Biochemist: Our target is chagasin, a cysteine protease inhibitor from Trypanosoma.

Its sequence: MSHKVTKAHNGATLTVAVGELVEIQLPSNPTTGFAWYFEGGTKESPNESMFTVENKYFPPDSKLLGAGGTEHFHVTVKAAGTHAVNLTYMRPWTGPSHDSERFTVYLKAN

The starting minibinder: MKLKEPIYSLDNLTEEEAEEIQKELIEYGKKKYPNVYVEKFYDIDDKLVLESYAFQDDKGNGIFIFVIEDTKDGKYNIKYEFLEQ

Here is the predicted structure of the unmutated complex.
């Protein structure tokens, strides 16, 4: 069973099982150089003993100039505990600003 | 290659056109800028669907960025721009 997580779940805590897949789906337009990243400008999990991550990009169905797609973060929980998944929408060579869009979800695994 | 500023889009390119333009943009960036950041984006089938290049001066003040997107209809889009920091 997978959990679908969107921007509506920002700040939420979800109860999951160890080994369970969580699909975080966020609007993203990397044609602008912006995308979602963990701290430090990486798509890799900050701690793979807590959860692993796979990033995928889905282009928009309708191709208008400037139209964006969706980034998926496929998170697999590896250990019991409550794990924070913190993402920031930014250009990685610039890094985050106080105005950067952020997303957080908490995964409580028993 | 003469590049328009600040933003230019090249749409509906064939694979061959996109490869040639990508080569030219990479050569331009390497000639002008000492640093490059490259990122690749993949779909669920692990197919490369978007590739991003960012070329920077050694202080991070000037940047040349281009993005190549596979539109999945056998065509590609390229967008490039110049940014000041």
């Amino acid at each position: 069973m997978s959990h679908k997580v969107t921007k509506a779940h920002n700040g939420a805590t979800l109860t999951v099982a160890v080994g369970e897949l969580v699909e975080i789906q966020l609007p993203s337009n990397p044609t602008t150089g912006f995308a979602w990243y963990f701290e430090g400008g990486t798509k890799e999990s900050p701690n793979e003993s807590m959860f692993t991550v796979e990033n995928k990009y889905f282009p928009p169905d309708s191709k208008l100039l400037g139209a964006g797609g969706t980034e998926h973060f496929h998170v697999t929980v590896k250990a019991a505990g409550t794990h924070a998944v913190n993402l920031t929408y930014m250009r990685p060579w610039t890094g985050p600003s106080h105005d950067s869009e952020r997303f957080t979800v908490y995964l409580k695994a028993n | 290659m003469k590049l328009k500023e600040p933003i230019y889009s090249l749409d509906n390119l064939t694979e061959e056109e996109a490869e040639e333009i990508q080569k030219e943009l990479i050569e331009y960036g390497k000639k002008k800028y000492p640093n490059v950041y490259v990122e690749k984006f993949y779909d669920i089938d692990d197919k490369l669907v978007l590739e991003s290049y960012a070329f920077q001066d050694d202080k991070g003040n000037g940047i040349f960025i281009f993005v190549i997107e596979d539109t999945k209809d056998g065509k590609y889009n390229i967008k490039y721009e110049f940014l000041e920091q």

Where is the site?

Structural biologist: It spans chagasin's Pro30 to Tyr37, the strand around Tyr57, and loops bearing Lys63 and Trp93. All structures and outcomes here come from comparing computer predictions of the interface, with nothing measured.

Biochemist: Each round changes the incumbent, the best binder so far. What about Tyr37Phe, Glu39Trp and Phe41Leu in strand 2?

Structural biologist: Binder Tyr37 touches target Pro92 and Trp93, Glu39 hydrogen-bonds to chagasin's own Tyr37, and Phe41 meets target Pro30, Ala35 and Tyr57. The trio is predicted to be severely damaging. No reliable binding arrangement emerges, and no single change can be blamed.

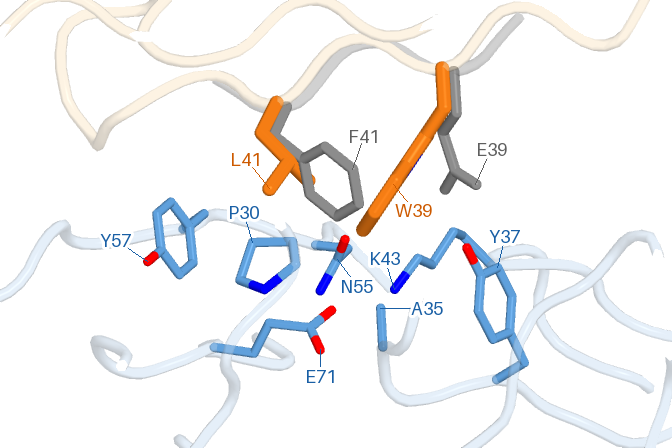
Phe41Leu and Glu39Trp, with old side chains gray, new ones orange, and target residues including Pro30, Tyr37 and Tyr57 blue. Each close-up shows one of several predicted models, with close polar atoms joined by dashes; the text counts only contacts that most of the models share.

Biochemist: Asp46Leu with Ile63Phe?

Structural biologist: Loop residue Asp46 forms a salt bridge with target Lys56; Ile63 has no steady partner. These are predicted to be very damaging, leaving the binder's placement uncertain. Losing the charge pair may contribute.

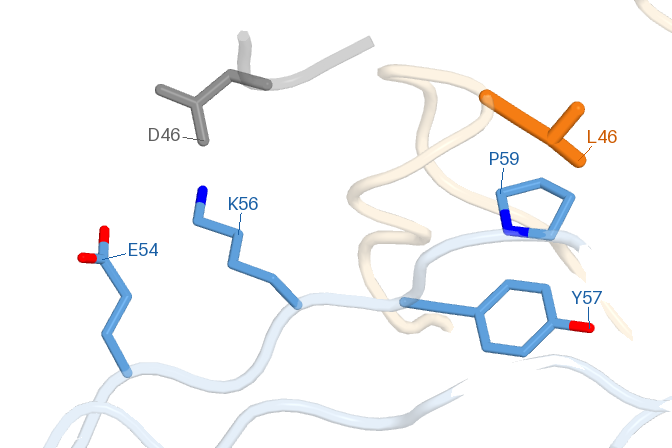
Asp46Leu, overlaid on the earlier pose, near target Lys56 and Tyr57.

Biochemist: Asp43Glu and Ile63Leu?

Structural biologist: Only Asp43, in a loop, reaches chagasin, grazing Lys56 and Tyr57. The pair is predicted to be highly damaging. No dependable complex forms, which those sparse contacts don't explain.

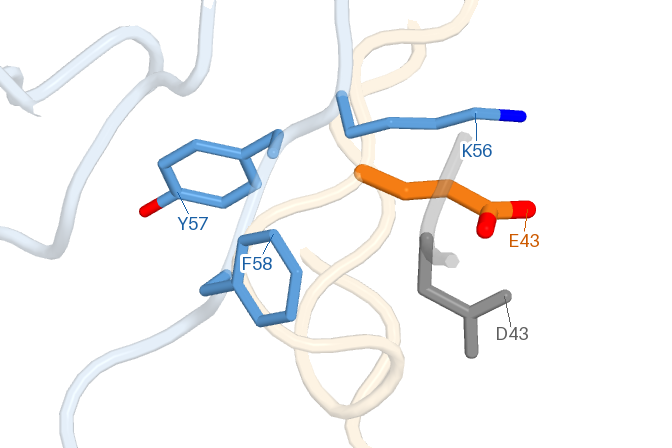
Asp43Glu, overlaid on the earlier pose, beside target Lys56, Tyr57 and Phe58.

Biochemist: Asp43Leu, Ile65Val and Glu81Asp?

Structural biologist: Besides Asp43's light contact, Ile65 rests against target Trp93, and Glu81 pairs with target Arg91. This round is predicted to be severely damaging, with no clear docking. Perhaps the shorter side chains cannot reach their partners.

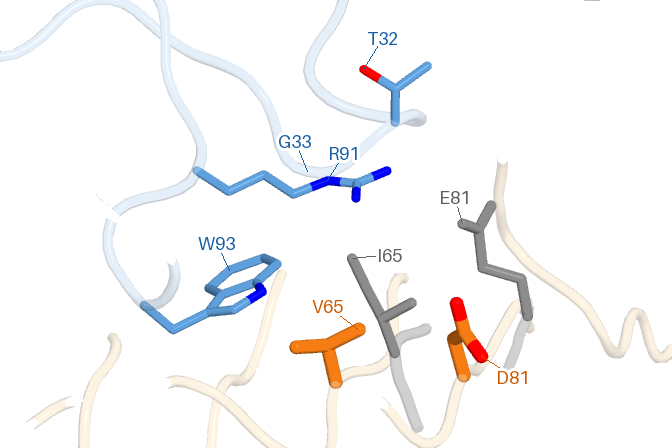
Ile65Val and Glu81Asp with target Arg91 and Trp93.

Biochemist: Ser9Ile and Ile68Gly?

Structural biologist: Neither original residue, in strands 1 and 4, steadily touches chagasin. The combination is predicted to be advantageous and becomes the incumbent. Ile9 meets target Leu65, plausibly a useful hydrophobic pairing, while Gly68 finds no partner. Contacts also shift: binder Gln56 gains target Trp93 and Phe64 gains Thr31 and Thr32, while binder Leu50 and Val67 leave Thr31 and Ile65 leaves Trp93.

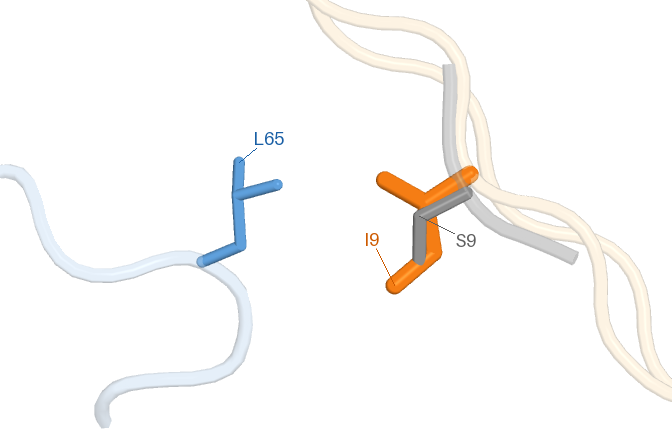
Ser9Ile with target Leu65.

Biochemist: What of Val49Ile, Phe64Ser and Asp70Gln?

Structural biologist: Phe64, in strand 4, covers target Thr31, Thr32, Gly33 and Trp93; Val49 brushes target Tyr57, and Asp70 brushes Lys63. The set is predicted to be strongly damaging. Ile49 touches target Tyr57 and Pro59, but Gln70 has no steady contact and Ser64 only skims Trp93. The missing ring probably matters.

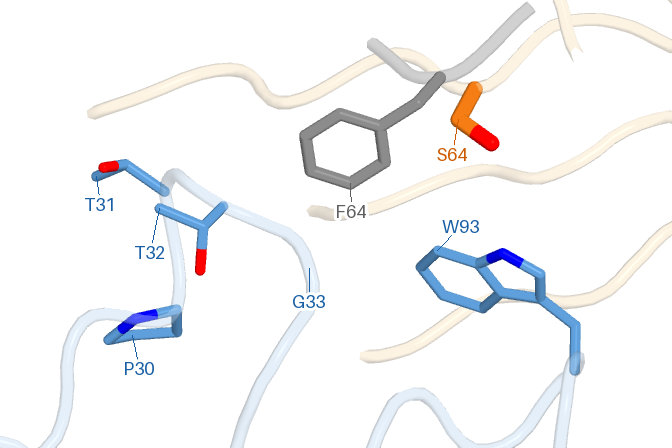
Phe64Ser with target Thr31, Thr32, Gly33 and Trp93.

Biochemist: Phe41Tyr and Tyr42Arg?

Structural biologist: Phe41 now lies against target Pro30, Ala35, Lys43 and Tyr57, and Tyr42 shares a backbone hydrogen bond with Tyr57. The changes are predicted to be damaging. That bond survives, but Tyr41 loses Lys43, and binder Glu39 stops packing against target Tyr37. The added hydroxyl may suit this largely nonpolar patch poorly.

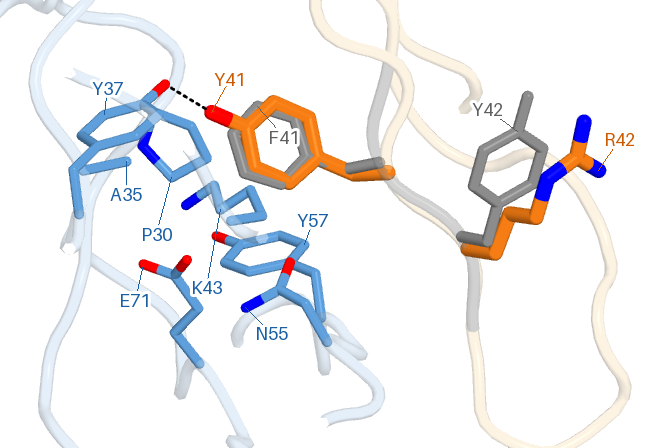
Phe41Tyr and Tyr42Arg with target Pro30, Ala35, Lys43 and Tyr57.

Biochemist: Glu39Leu with Phe64Val?

Structural biologist: Glu39 hydrogen-bonds to target Tyr37, while Phe64 spans target Thr31 to Gly33 and Trp93. Replacing both is predicted to be very damaging. Leu39 touches target Tyr37, Pro92 and Trp93 without the hydrogen bond, and Val64 keeps only Trp93. Binder Phe66 takes over Thr32 and Gly33, apparently without compensating.

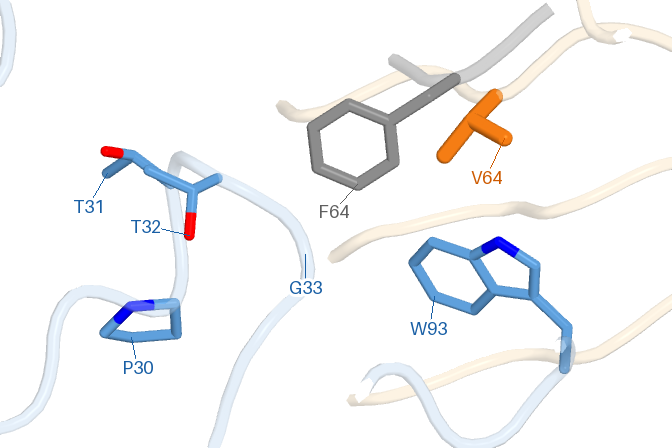
Phe64Val with target Thr31, Thr32, Gly33 and Trp93.

Biochemist: Phe41Leu and Phe66Gln?

Structural biologist: Both rings touch target Pro30, and Phe66 also meets Thr31. The prediction is strongly damaging. Gln66 hydrogen-bonds to Pro30's backbone, but Leu41 loses target Ala35 and Lys43, and binder Phe64 loses Thr31. Leucine may underfill the patch.

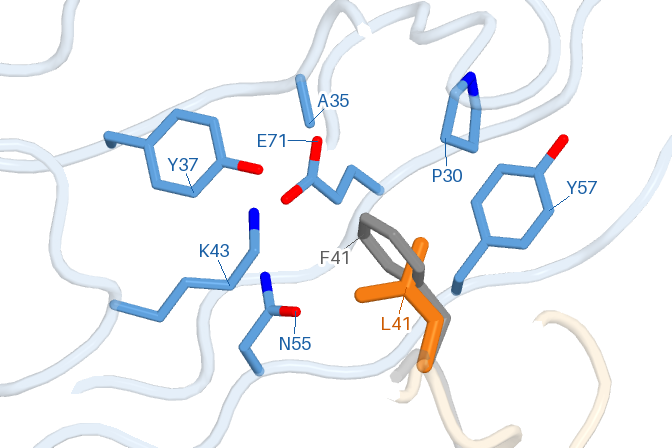
Phe41Leu with target Pro30, Ala35, Lys43 and Tyr57.

Biochemist: Leu50Ile and Phe66Tyr?

Structural biologist: Leu50, in strand 3, contacts target Pro30 and Tyr57; Phe66 contacts Pro30 and Thr31. This pair is predicted to be advantageous and is carried forward. Both keep their partners, and binder Phe41 gains target Glu71, suggesting a subtly better fit.

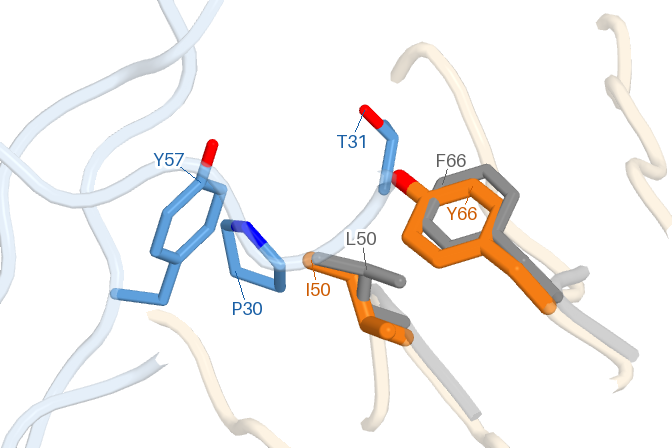
Leu50Ile and Phe66Tyr with target Pro30, Thr31 and Tyr57.

Biochemist: How about Glu39Phe and Ile50Lys?

Structural biologist: Glu39 leans on target Tyr37, and Ile50 on Pro30 and Tyr57. The round is predicted to be severely damaging, with no trustworthy placement. Burying lysine's charge against those rings could be costly.

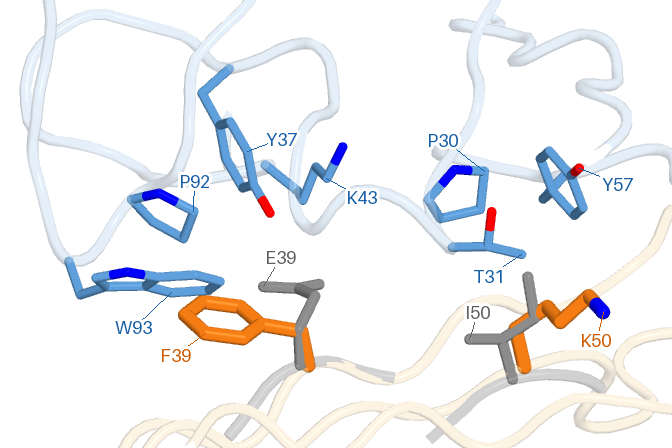
Glu39Phe and Ile50Lys with target Pro30, Tyr37 and Tyr57.

Biochemist: Tyr42Leu, Ile44Trp and Phe64Thr?

Structural biologist: Tyr42 bonds to target Tyr57's backbone, loop residue Ile44 touches target Phe58, and Phe64 bridges Thr31 and Trp93. Together the changes are predicted to be highly damaging. Docking becomes uncertain, consistent with a need for Phe64, though that isn't isolated.

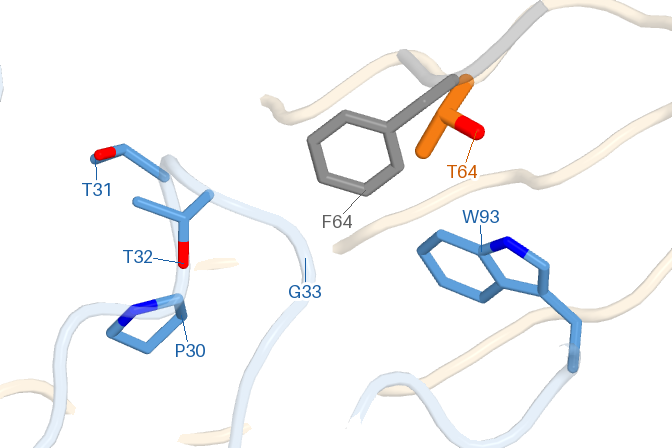
Phe64Thr, overlaid on the earlier pose, near target Thr31 and Trp93.

Biochemist: Tyr37Leu, Glu39Tyr and Ile44Trp?

Structural biologist: Binder Tyr37 meets target Pro92 and Trp93, Glu39 meets target Tyr37, and Ile44 meets Phe58. These are predicted to be damaging. Leu37 keeps Trp93, Tyr39 moves to Pro92 and Trp93, and Trp44 adds target His74. Losses at target Tyr37, Glu71 and Thr31 may outweigh the gains.

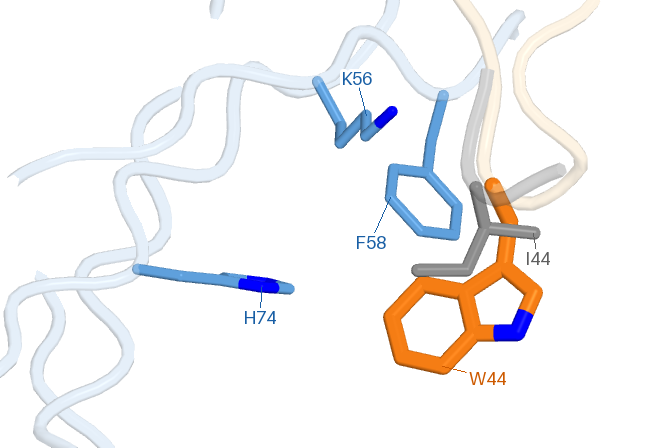
Ile44Trp with target Lys56, Phe58 and His74.

Biochemist: Lys72Asn and Glu81Trp?

Structural biologist: Loop residue Lys72 pairs with target Asp61, and Glu81, in strand 5, with Arg91. Changing them is predicted to be very damaging. Trp81 reaches target Thr32, but both salt bridges vanish and binder Phe64 loses Thr31 and Thr32, possibly through crowding.

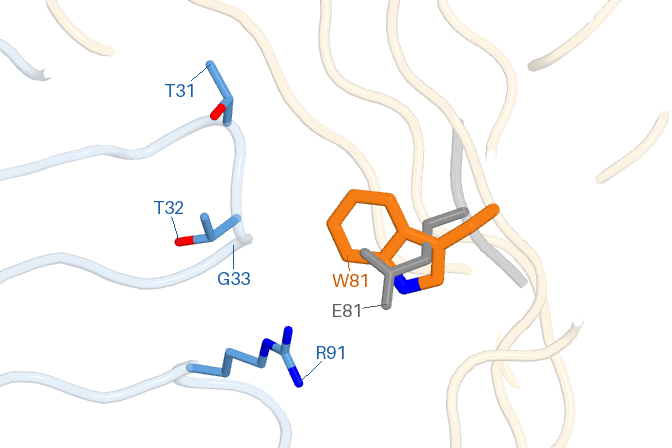
Glu81Trp with target Thr32 and Arg91.

Biochemist: Tyr42Phe and Asn77Asp?

Structural biologist: Tyr42 makes its backbone bond to target Tyr57; Asn77 has no steady partner. The pair is predicted to be tolerated, essentially neutral, so the incumbent stays. Asp77 remains unengaged, and Phe42 retains the bond, which presumably needs no hydroxyl.

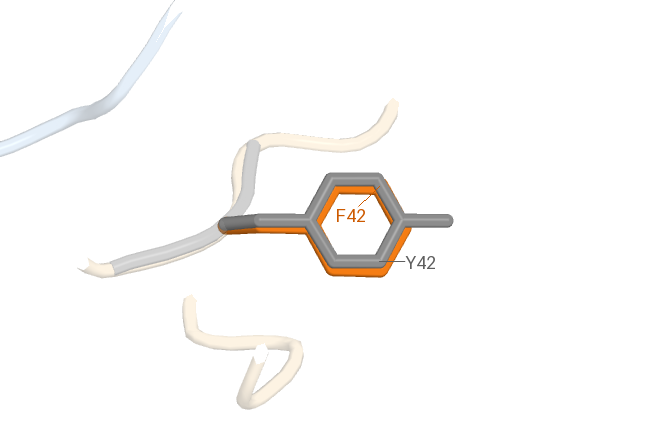
Tyr42Phe, with no target residue close enough to draw.

Biochemist: Asp46Ser and Asp70Ile?

Structural biologist: These aspartates pair with target Lys56 and Lys63, respectively. Their replacement is predicted to be severely damaging. The binder finds no convincing position, suggesting that those lysines need acidic partners nearby.

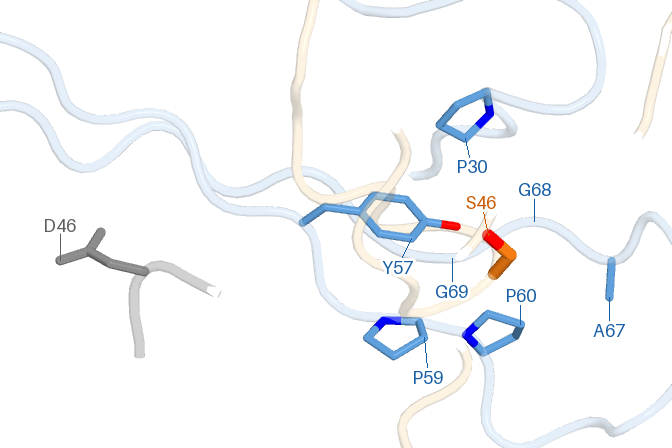
Asp46Ser, overlaid on the earlier pose, with target Tyr57, Pro59 and Pro60.

Biochemist: Tyr37Gly and Tyr66Ser?

Structural biologist: Binder Tyr37 covers target Pro92 and Trp93; Tyr66 covers Pro30 and Thr31. Removing both rings is predicted to be tolerated, with little net effect, and the incumbent stands. Gly37 loses contact, and Ser66 keeps Thr31. Binder Glu39 picks up Pro92 and Ile50 picks up Thr31, perhaps compensating.

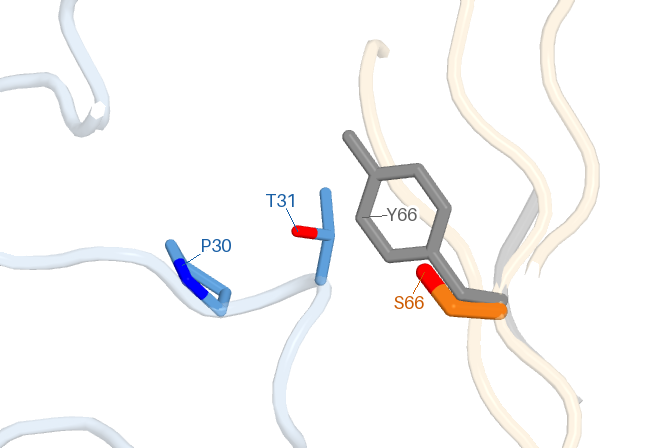
Tyr66Ser with target Pro30 and Thr31.

Biochemist: Leu10Phe, Ile44Glu and Ser52Ile?

Structural biologist: Only Ile44 has a steady partner, target Phe58. The trio is predicted to be advantageous, giving a new incumbent. Glu44 keeps Phe58, Phe10 makes no steady contact, and Ile52 grazes target Pro30, Tyr37 and Trp93. Binder Glu39 gains a salt bridge to target Lys43, while Asp70 loses its bridge to Lys63 and Phe41 leaves Glu71. The new charge pair or added nonpolar bulk may help.

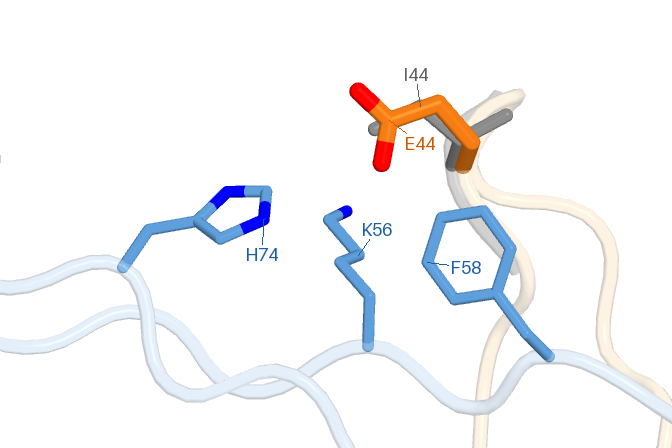
Ile44Glu with target Lys56, Phe58 and His74.

Biochemist: Glu44Leu, Ile50Thr and Phe64Trp?

Structural biologist: Glu44 touches target Phe58, Ile50 touches Pro30 and Tyr57, and Phe64 spans Thr31 to Gly33 and Trp93. This round is predicted to be damaging. Leu44 keeps Phe58, but Thr50 loses Tyr57, Trp64 loses Thr31, and binder Glu39's salt bridge breaks. Any of these could contribute.

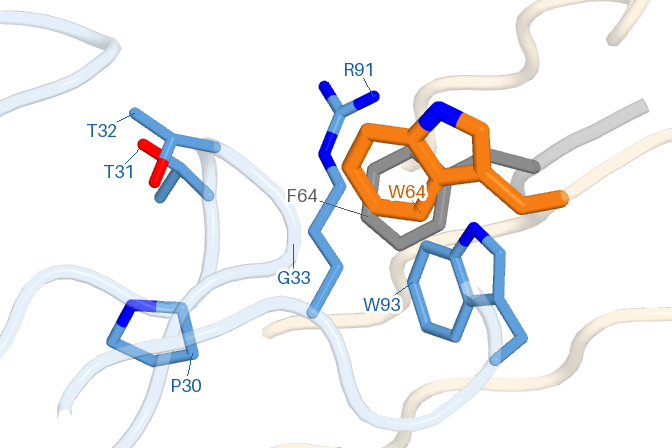
Phe64Trp with target Thr31, Thr32, Gly33 and Trp93.

Biochemist: Which design is best overall?

Structural biologist: The one carrying Ser9Ile, Leu10Phe, Ile44Glu, Leu50Ile, Ser52Ile, Phe66Tyr and Ile68Gly. It is predicted to be far better than the start, with a confidently modelled interface.

Its sequence: MKLKEPIYIFDNLTEEEAEEIQKELIEYGKKKYPNVYVEKFYDEDDKLVIEIYAFQDDKGNGIFIYVGEDTKDGKYNIKYEFLEQ

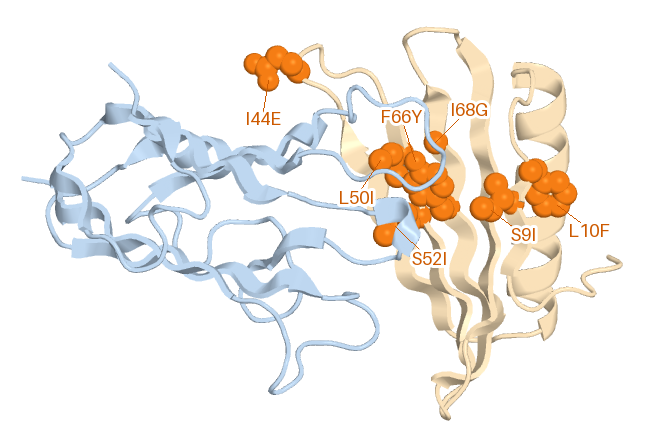
The final complex, with chagasin pale blue, the binder pale orange, and side chains differing from the start as orange spheres.

Biochemist: So what does chagasin want from a binder?

Structural biologist: Since changes came in groups, individual preferences are inferences. The predictions favor a nonpolar center: binder Phe41 and Ile50 against target Pro30 and Tyr57, and Phe64 across target Thr31 to Gly33 and Trp93, with Ile9 reaching target Leu65. Binder position 42 bonds through its backbone and accepts tyrosine or phenylalanine, while the rings at binder 37 and 66 appear dispensable.

Around that center they favor complementary charges: binder Glu39, Asp46, Lys72, Asp73 and Glu81 facing target Lys43, Lys56, Asp61, Lys63 and Arg91, respectively. They disfavor stripping those charges, putting a polar or charged side chain at binder position 50, or swapping either central phenylalanine for something smaller or larger.